# Nanobody design against an archaeal carboxymuconolactone decarboxylase family protein

Target sequence: MGGRKMRSGDEALKAFQKFSEDFPEDFQKFTTFASKPYMFFDPKTRELIITTILAAKGYESEFKFHLNELMRNGFTTEELKNLLLLLLIYLGAPKFLQVFRWCKEEGKL

Starting nanobody: QVQLQESGGGLVQAGGSLRLSCTYSGQSSFIYAVGWFRQAPGKERETVATIWKNGKSAQYADAVKGRFTISRDNAKDTVYLEMNSLKPEDTAVYYCASGAIRGGGGFEINWGQGTQVTVSS

A model of the two together, with the target as the first chain:
């Protein structure tokens, strides 16, 4: 388990667990605050917003997770293609190509 | 993904009591909280009670404080809502929900199917 540093979900999860243990009152407030937008938007709209932000920031693992959630909530392949074209227009070809590859790796294109 | 199943709903007279159960299962990374929500016809879903895994105890909506108690049995992966001194205003579909964080730092909120609670006068 030694010295490999990972920017994996395992490290982020452990950080959240430690956050909850070391700062339980603040963690409770944080999760209470964060839950409101999750419940405000319908699932398709929520996942579209999150997936787009993650694509723009380049968080591959988180993007792939939320892309799968977005498609499960009724986002179609045609909608996905148009989302990618919006990324091309507003974020440029390198980001478009990166996210297009991620979508193909997840089997969504 | 966490799956939740509610039980214990039904019809009860005002002043009566019910105990709701929520059993959760399925793949999850870190379930940090489980809660009860309710939705009356034509109204928005609202928080009833929430219990966190660590630290602070339960949190309750003002309308149910002193009457409802949420509790957690980790051995059975079950959360309970004991509802006492029930009022007609408590009539709603009651939903169990989990808050979880998965690998990659993604939040997950999962809902049960709901159980009807009807309080007659």
């Amino acid at each position: 388990m030694g010295g490999r540093k990972m920017r994996s979900g395992d490290e982020a999860l452990k950080a959240f667990q430690k956050f909850s243990e070391d700062f339980p009152e603040d963690f409770q407030k944080f999760t209470t605050f964060a839950s409101k937008p999750y419940m405000f938007f319908d699932p398709k709209t929520r996942e579209l917003i999150i997936t787009t932000i993650l694509a723009a920031k380049g968080y591959e693992s988180e993007f792939k997770f939320h892309l799968n959630e977005l498609m499960r909530n009724g986002f179609t392949t045609e909608e996905l293609k148009n989302l990618l074209l919006l990324l091309l227009i507003y974020l440029g070809a390198p980001k478009f190509l990166q996210v297009f590859r991620w979508c193909k790796e997840e089997g969504k294109l | 993904q966490v799956q939740l199943q509610e039980s214990g709903g039904g019809l009860v007279q005002a002043g009566g009591s019910l105990r709701l159960s929520c059993t959760y299962s399925g793949q999850s990374s870190f379930i940090y909280a489980v809660g009860w929500f309710r939705q009356a016809p034509g109204k928005e879903r609202e928080t009833v009670a929430t219990i966190w895994k660590n630290g602070k105890s339960a949190q309750y909506a003002d309308a149910v404080k002193g009457r409802f108690t949420i509790s957690r049995d980790n051995a059975k992966d079950t959360v309970y809502l004991e509802m006492n001194s029930l009022k007609p205003e408590d009539t709603a579909v009651y939903y169990c929900a989990s808050g979880a964080i998965r690998g990659g730092g993604g939040f997950e909120i999962n809902w049960g199917q709901g159980t009807q609670v009807t309080v007659s006068s």

The site is mostly helical. Binder Phe30 and Tyr32 (CDR1) and Ile101 (CDR3) cover a patch around target Leu13, Phe16 and Phe27. In CDR2, Trp52 and Asn54 hydrogen-bond to target Thr31 and Ser20 respectively, while CDR3 also reaches target Tyr38 and Phe65.

All structures and binding outcomes here are computed, and none comes from measurement. Numbering is sequential along each chain, without an antibody scheme, and residues belong to the binder unless marked as the target's. Each candidate is built from and compared with the reference, the best design so far.

## Candidate 1

Phe30His + Gln59Lys + Gly103His is predicted to be damaging. No reliable binding pose emerges, so the new contacts are unknown. Phe30 lies against target Leu13, Gln17 and Ser20 in the reference, and a more polar ring may fit poorly there, though either of the other replacements could be responsible.

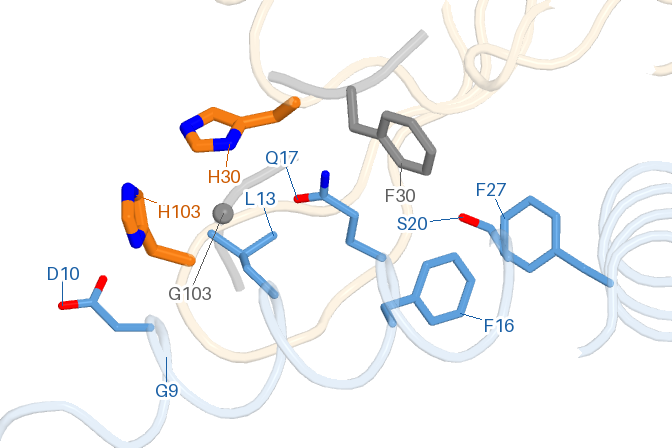
Phe30His and Gly103His near target Gly9, Leu13 and Gln17, with old side chains gray, new ones orange and target residues blue. These views use one predicted model apiece and draw its polar contacts as dashes; the description keeps to bonds found in a majority of the models.

## Candidate 2

With Ser28Gly + Gly104Tyr + Gly106Val, the modelled interaction gets much stronger, and this becomes the reference. In CDR3, two glycines that hardly reach the target give way to side chains that do. Tyr104 nestles among target Gly9, Ala12, Ser61, Glu62 and Phe65, with a backbone hydrogen bond to target His66, and Val106 meets target Phe65 and Glu69. Gly28 only grazes target Leu13. The added packing plausibly outweighs losses such as Phe37 leaving target Met39, but no replacement can be credited alone.

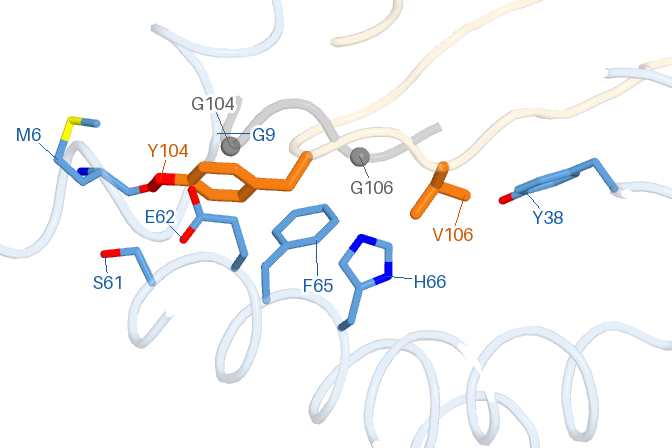
Gly104Tyr and Gly106Val with target Gly9, Glu62, Phe65 and His66.

## Candidate 3

Asn54Ala + Ala58Thr + Ile109Glu is predicted to be tolerated, with no real gain, and the reference stays. Ala54 still touches target Ser20 and Glu21 but cannot make the asparagine's hydrogen bond. A new bond from Ser57 to target Gln28 may compensate. Position 58 has no stable contact, and Glu109 rests on target Met39 as isoleucine does.

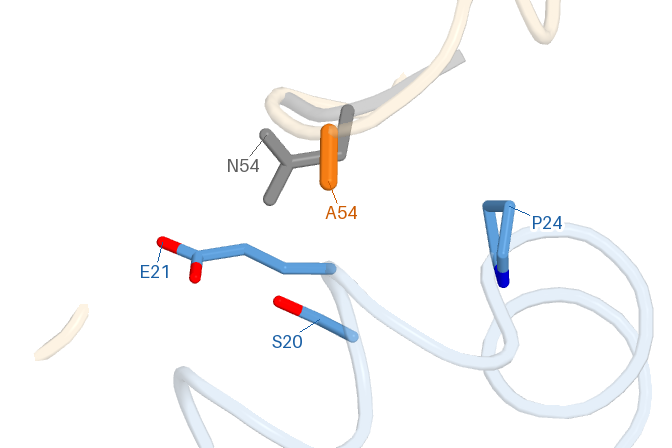
Asn54Ala beside target Ser20, Glu21 and Pro24.

## Candidate 4

Phe30Leu is expected to give a weaker binder and is dropped. The CDR1 phenylalanine spans target Leu13, Phe16, Gln17, Ser20 and Phe27, whereas leucine keeps only target Phe16 and Gln17. Hydrophobicity alone seems insufficient without the ring's reach.

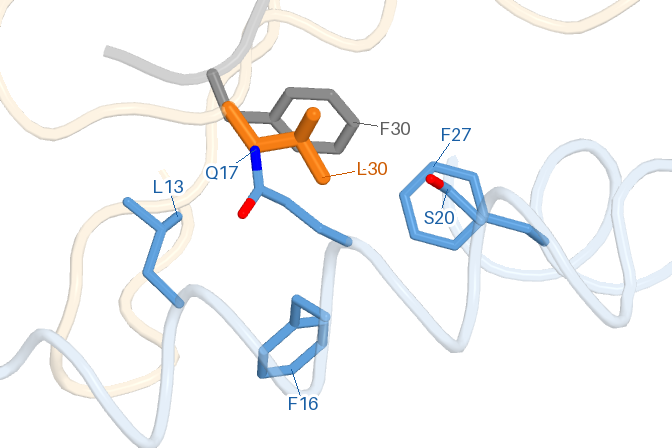
Phe30Leu against target Leu13, Phe16, Gln17, Ser20 and Phe27.

## Candidate 5

The modelled interaction weakens with Asn54Val + Tyr104Phe + Val106Thr. Val54 loses the hydrogen bond to target Ser20, and the more polar Thr106 keeps target Phe65 but lets go of target Glu69. Phe104 packs much like tyrosine, although backbone bonds from positions 104 and 107 to target His66 and Tyr38 disappear. These losses may add up.

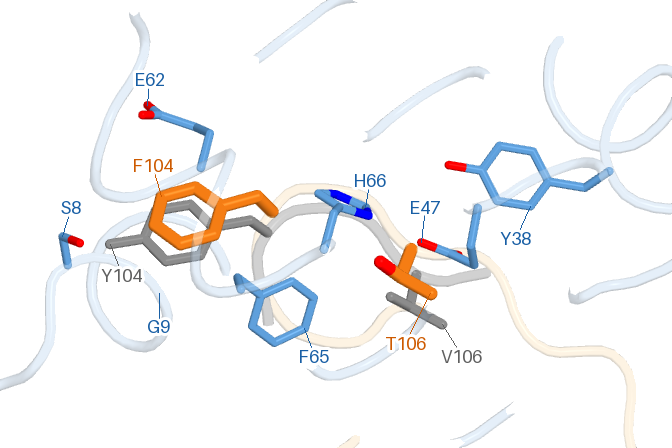
Tyr104Phe and Val106Thr near target Tyr38, Glu62, Phe65 and His66.

## Candidate 6

Ser29Val + Gly55Ala + Ile109Glu is predicted to be advantageous and becomes the reference. Where Gly55 only brushes target Pro24, the alanine methyl settles against target Gln28, and the Lys56 backbone gains a hydrogen bond to target Glu25. Contacts at positions 29 and 109 are unchanged. A better-seated CDR2 is a plausible explanation, though Ala55 is not tested alone.

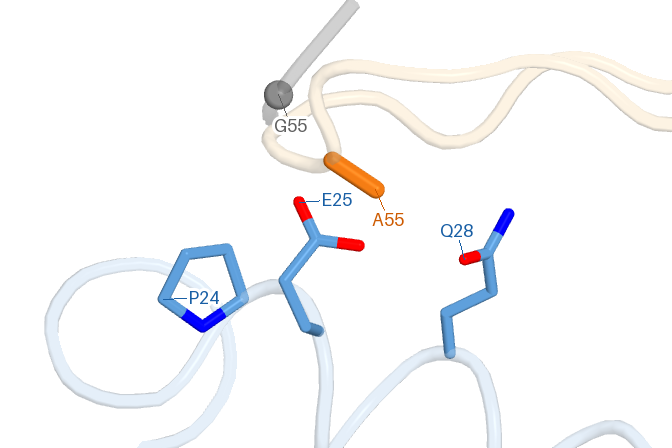
Gly55Ala beside target Pro24, Glu25 and Gln28.

## Candidate 7

Gly103Arg + Gly105Arg + Glu109Leu yields a weaker predicted binder. Both glycines sit close to the target with little contact. Arg103 forms a salt bridge with target Asp10 but approaches the like-charged target Arg7. Arg105 pairs with target Glu69 while Arg102 loses that partner, so this bridge is merely exchanged. Leu109 stays on target Met39. Repulsion or crowding may outweigh the new pairing.

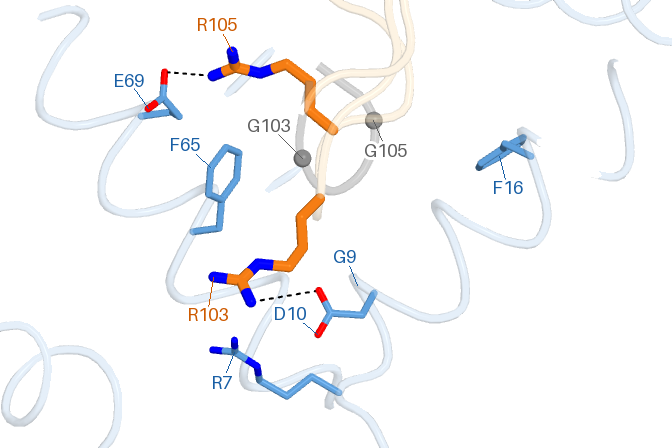
Gly103Arg and Gly105Arg among target Arg7, Asp10, Phe65 and Glu69.

## Candidate 8

Asn54Pro is predicted to be damaging. Proline still touches target Ser20 but loses the hydrogen bond to it and the contact with target Glu21. The Lys56 bond to target Glu25 also goes. Since alanine is tolerated here in candidate 3, proline's rigid backbone may matter more than the missing amide.

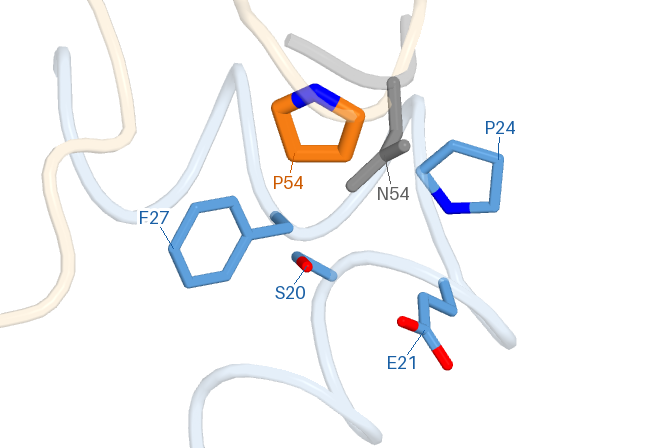
Asn54Pro with target Ser20, Glu21 and Pro24.

## Candidate 9

Gly105Leu strengthens the modelled interaction and is carried forward. The glycine only skims target Phe16, Tyr38 and His66, whereas leucine packs against target Phe16 and target Phe30. Neighbouring Phe107 also gains target Ala34. This lone replacement suggests that a nonpolar side chain fills spare room beside the target's aromatic rings.

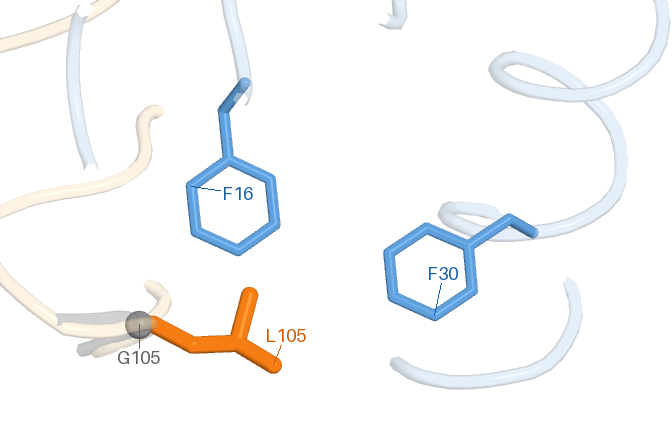
Gly105Leu against target Phe16 and target Phe30.

## Candidate 10

Gly103Val is expected to give a much weaker binder. Valine turns glancing contacts into packing with target Gly9, Leu13 and Phe65, but Arg102 loses its salt bridge to target Glu69, and Ala55 and Ser57 release target Gln28. A branched side chain in this tight spot probably shifts the binder.

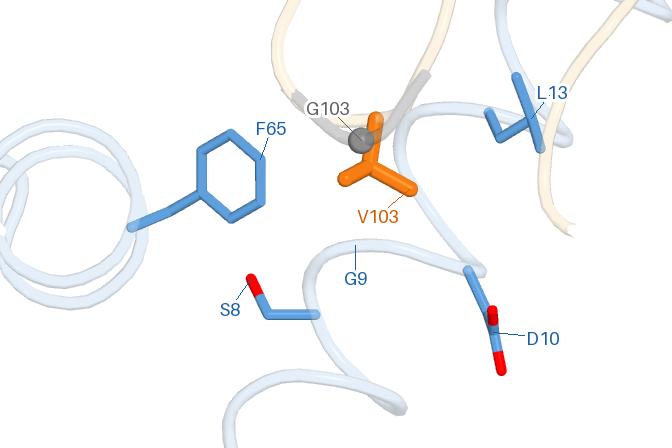
Gly103Val near target Gly9, Leu13 and Phe65.

## Candidate 11

Gly103Asp is also predicted to be severely damaging. Aspartate touches target Gly9 and brings its negative charge close to target Asp10. The Arg102 salt bridge breaks again, and Ile101 leaves target Phe27. Repulsion may contribute, but the similar result with valine points to a need for glycine's small size or flexibility.

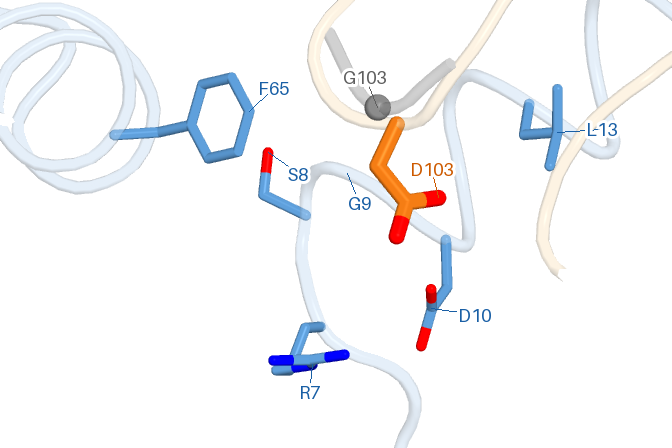
Gly103Asp near target Arg7, Gly9 and Asp10.

## Candidate 12

With Tyr104Leu + Val106Lys + Phe107Met, the modelled interaction gets weaker. Leu104 keeps the tyrosine's partners, and Lys106 forms a salt bridge with target Glu69 as Arg102 loses its own. Met107 retains target Ala34 and Tyr38 but trades target Phe30 for target Thr31 and Ser35. Losing aromatic surface may be costly, as may the loosening of CDR2 from target Gln28.

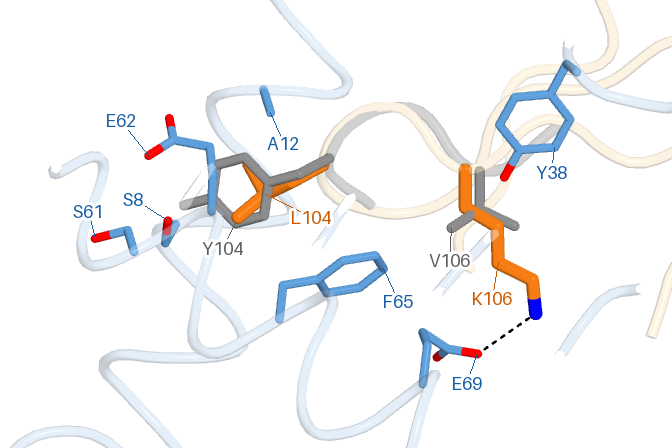
Tyr104Leu and Val106Lys with target Ala12, Glu62, Phe65 and Glu69.

## Candidate 13

Tyr32Lys + Ile101Leu + Gly103Leu gives a far weaker predicted binder, with no dependable pose. In the reference, Tyr32 covers target Phe27 and Thr31, and Ile101 covers target Phe16 and Phe27. A charge may disturb this nonpolar patch, but removing Gly103 could be enough by itself.

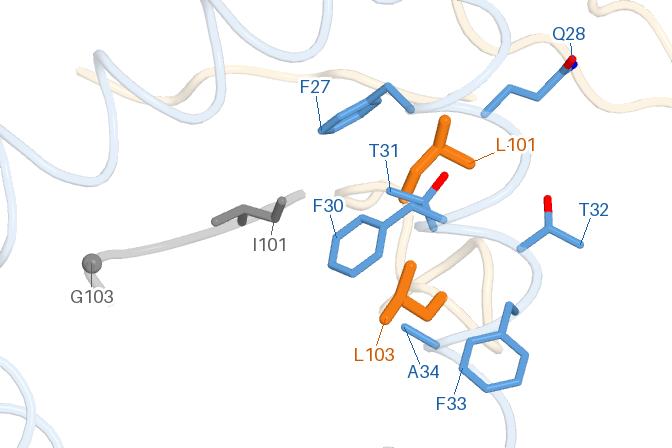
Gly103Leu and Ile101Leu laid onto the reference pose, with target Phe27, Phe30 and Thr31.

## Candidate 14

The modelled interaction becomes much weaker with Val29Ala + Phe30Trp + Gly103Met. Ala29 loses a faint contact with target Leu13. Trp30, despite its larger ring, no longer packs on target Leu13 or Phe16, and Met103 packs only against target Gly9. Ile101, Tyr104 and Leu105 all shed contacts, suggesting that the extra bulk unseats CDR3.

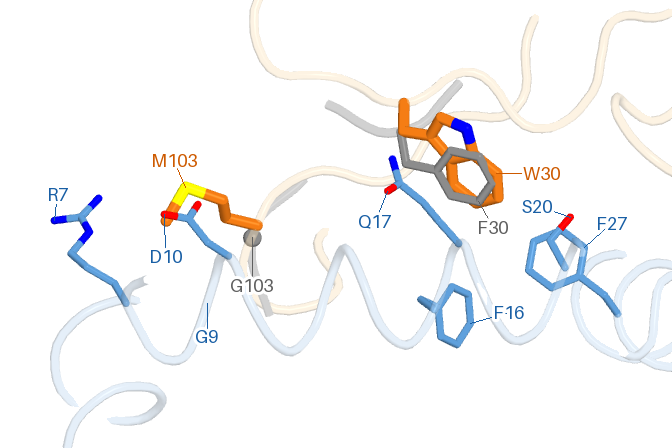
Phe30Trp and Gly103Met near target Gly9, Phe16, Gln17 and Phe27.

## Candidate 15

Asn54Ser + Tyr104Phe + Leu105Gly is predicted to be damaging. Ser54 preserves the hydrogen bond to target Ser20, and Phe104 keeps the tyrosine's contacts. Gly105 gives up the packing on target Phe16 and Phe30. Undoing the gain of candidate 9 is the likeliest cause, though CDR2 also loses backbone bonds to target Glu25 and Gln28.

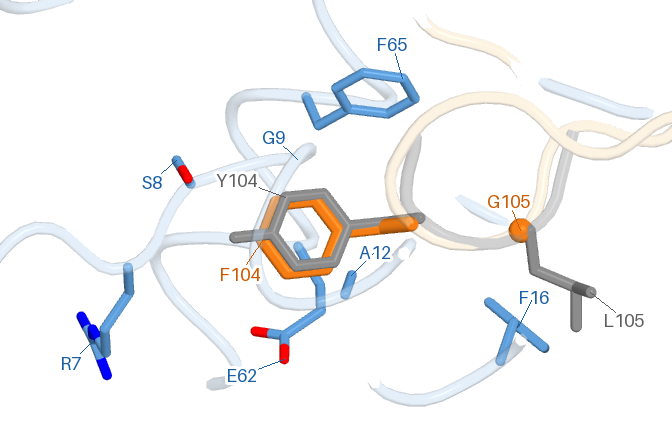
Tyr104Phe and Leu105Gly with target Ala12, Phe16, Glu62 and Phe65.

## Candidate 16

Ala55Leu + Lys56Gly + Tyr104Phe leaves predicted binding about the same, and is not adopted. Leu55 extends beyond target Gln28 to target Pro24 and Glu25, perhaps offsetting the backbone bonds lost at positions 56 and 57. Phe104 occupies nearly the same site as tyrosine, so the hydroxyl appears dispensable in this combination.

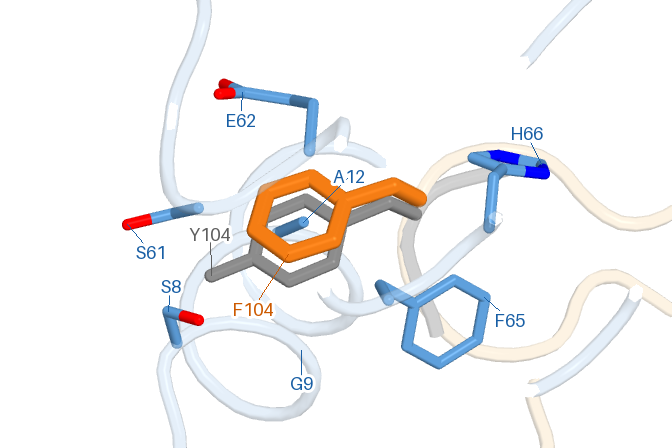
Tyr104Phe among target Ala12, Ser61, Glu62, Phe65 and His66.

## Candidate 17

Phe30Met + Tyr32Ser + Trp52Asp is expected to bind far more weakly, and no trustworthy pose is found. These replacements strip out the rings that cover the target from Leu13 to Thr31, including the tryptophan that lies on target Gln28 and hydrogen-bonds to target Thr31. Their individual costs cannot be separated.

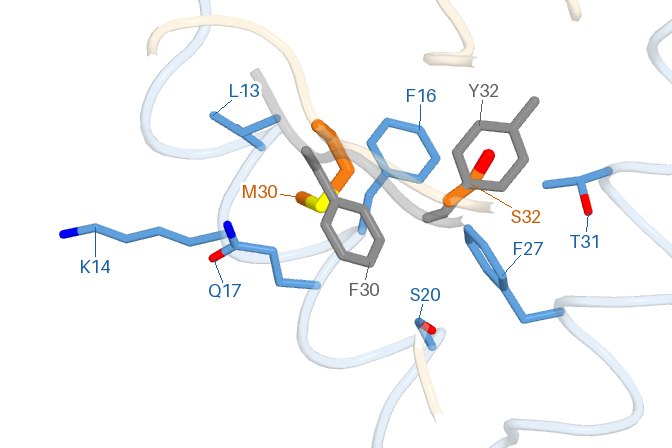
Phe30Met and Tyr32Ser laid onto the reference pose, with target Leu13, Phe16, Phe27 and Thr31.

## The final design and what the target wants

Candidate 9 is the best overall, with a confidently modelled interface and much stronger predicted binding than the start. It carries Ser28Gly + Ser29Val + Gly55Ala + Gly104Tyr + Gly105Leu + Gly106Val + Ile109Glu.

Final sequence: QVQLQESGGGLVQAGGSLRLSCTYSGQGVFIYAVGWFRQAPGKERETVATIWKNAKSAQYADAVKGRFTISRDNAKDTVYLEMNSLKPEDTAVYYCASGAIRGYLVFEENWGQGTQVTVSS

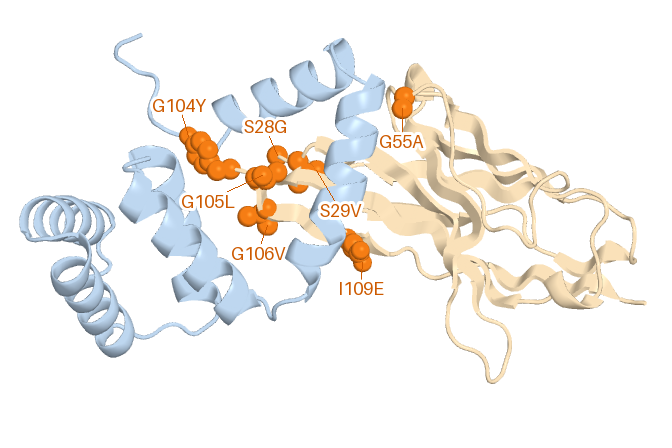
The final complex, with the target pale blue, the binder pale orange and side chains that differ from the start as orange spheres.

The predictions favor broad nonpolar packing by CDR3: an aromatic ring at 104 between target Ala12 and Phe65, leucine at 105 against target Phe16 and Phe30, and valine at 106 on target Phe65. They also favor keeping phenylalanine at binder position 30. Tyr32, Trp52, Ile101 and Phe107 complete the core, although they are only ever replaced in combinations. At the edge, alanine or leucine at 55 can reach target Gln28, and position 109 appears permissive.

Above all, the predictions favor leaving Gly103 alone. They also argue against proline at 54, against stripping aromatic rings from the core, and against adding positive charges that compete with Arg102 for target Glu69.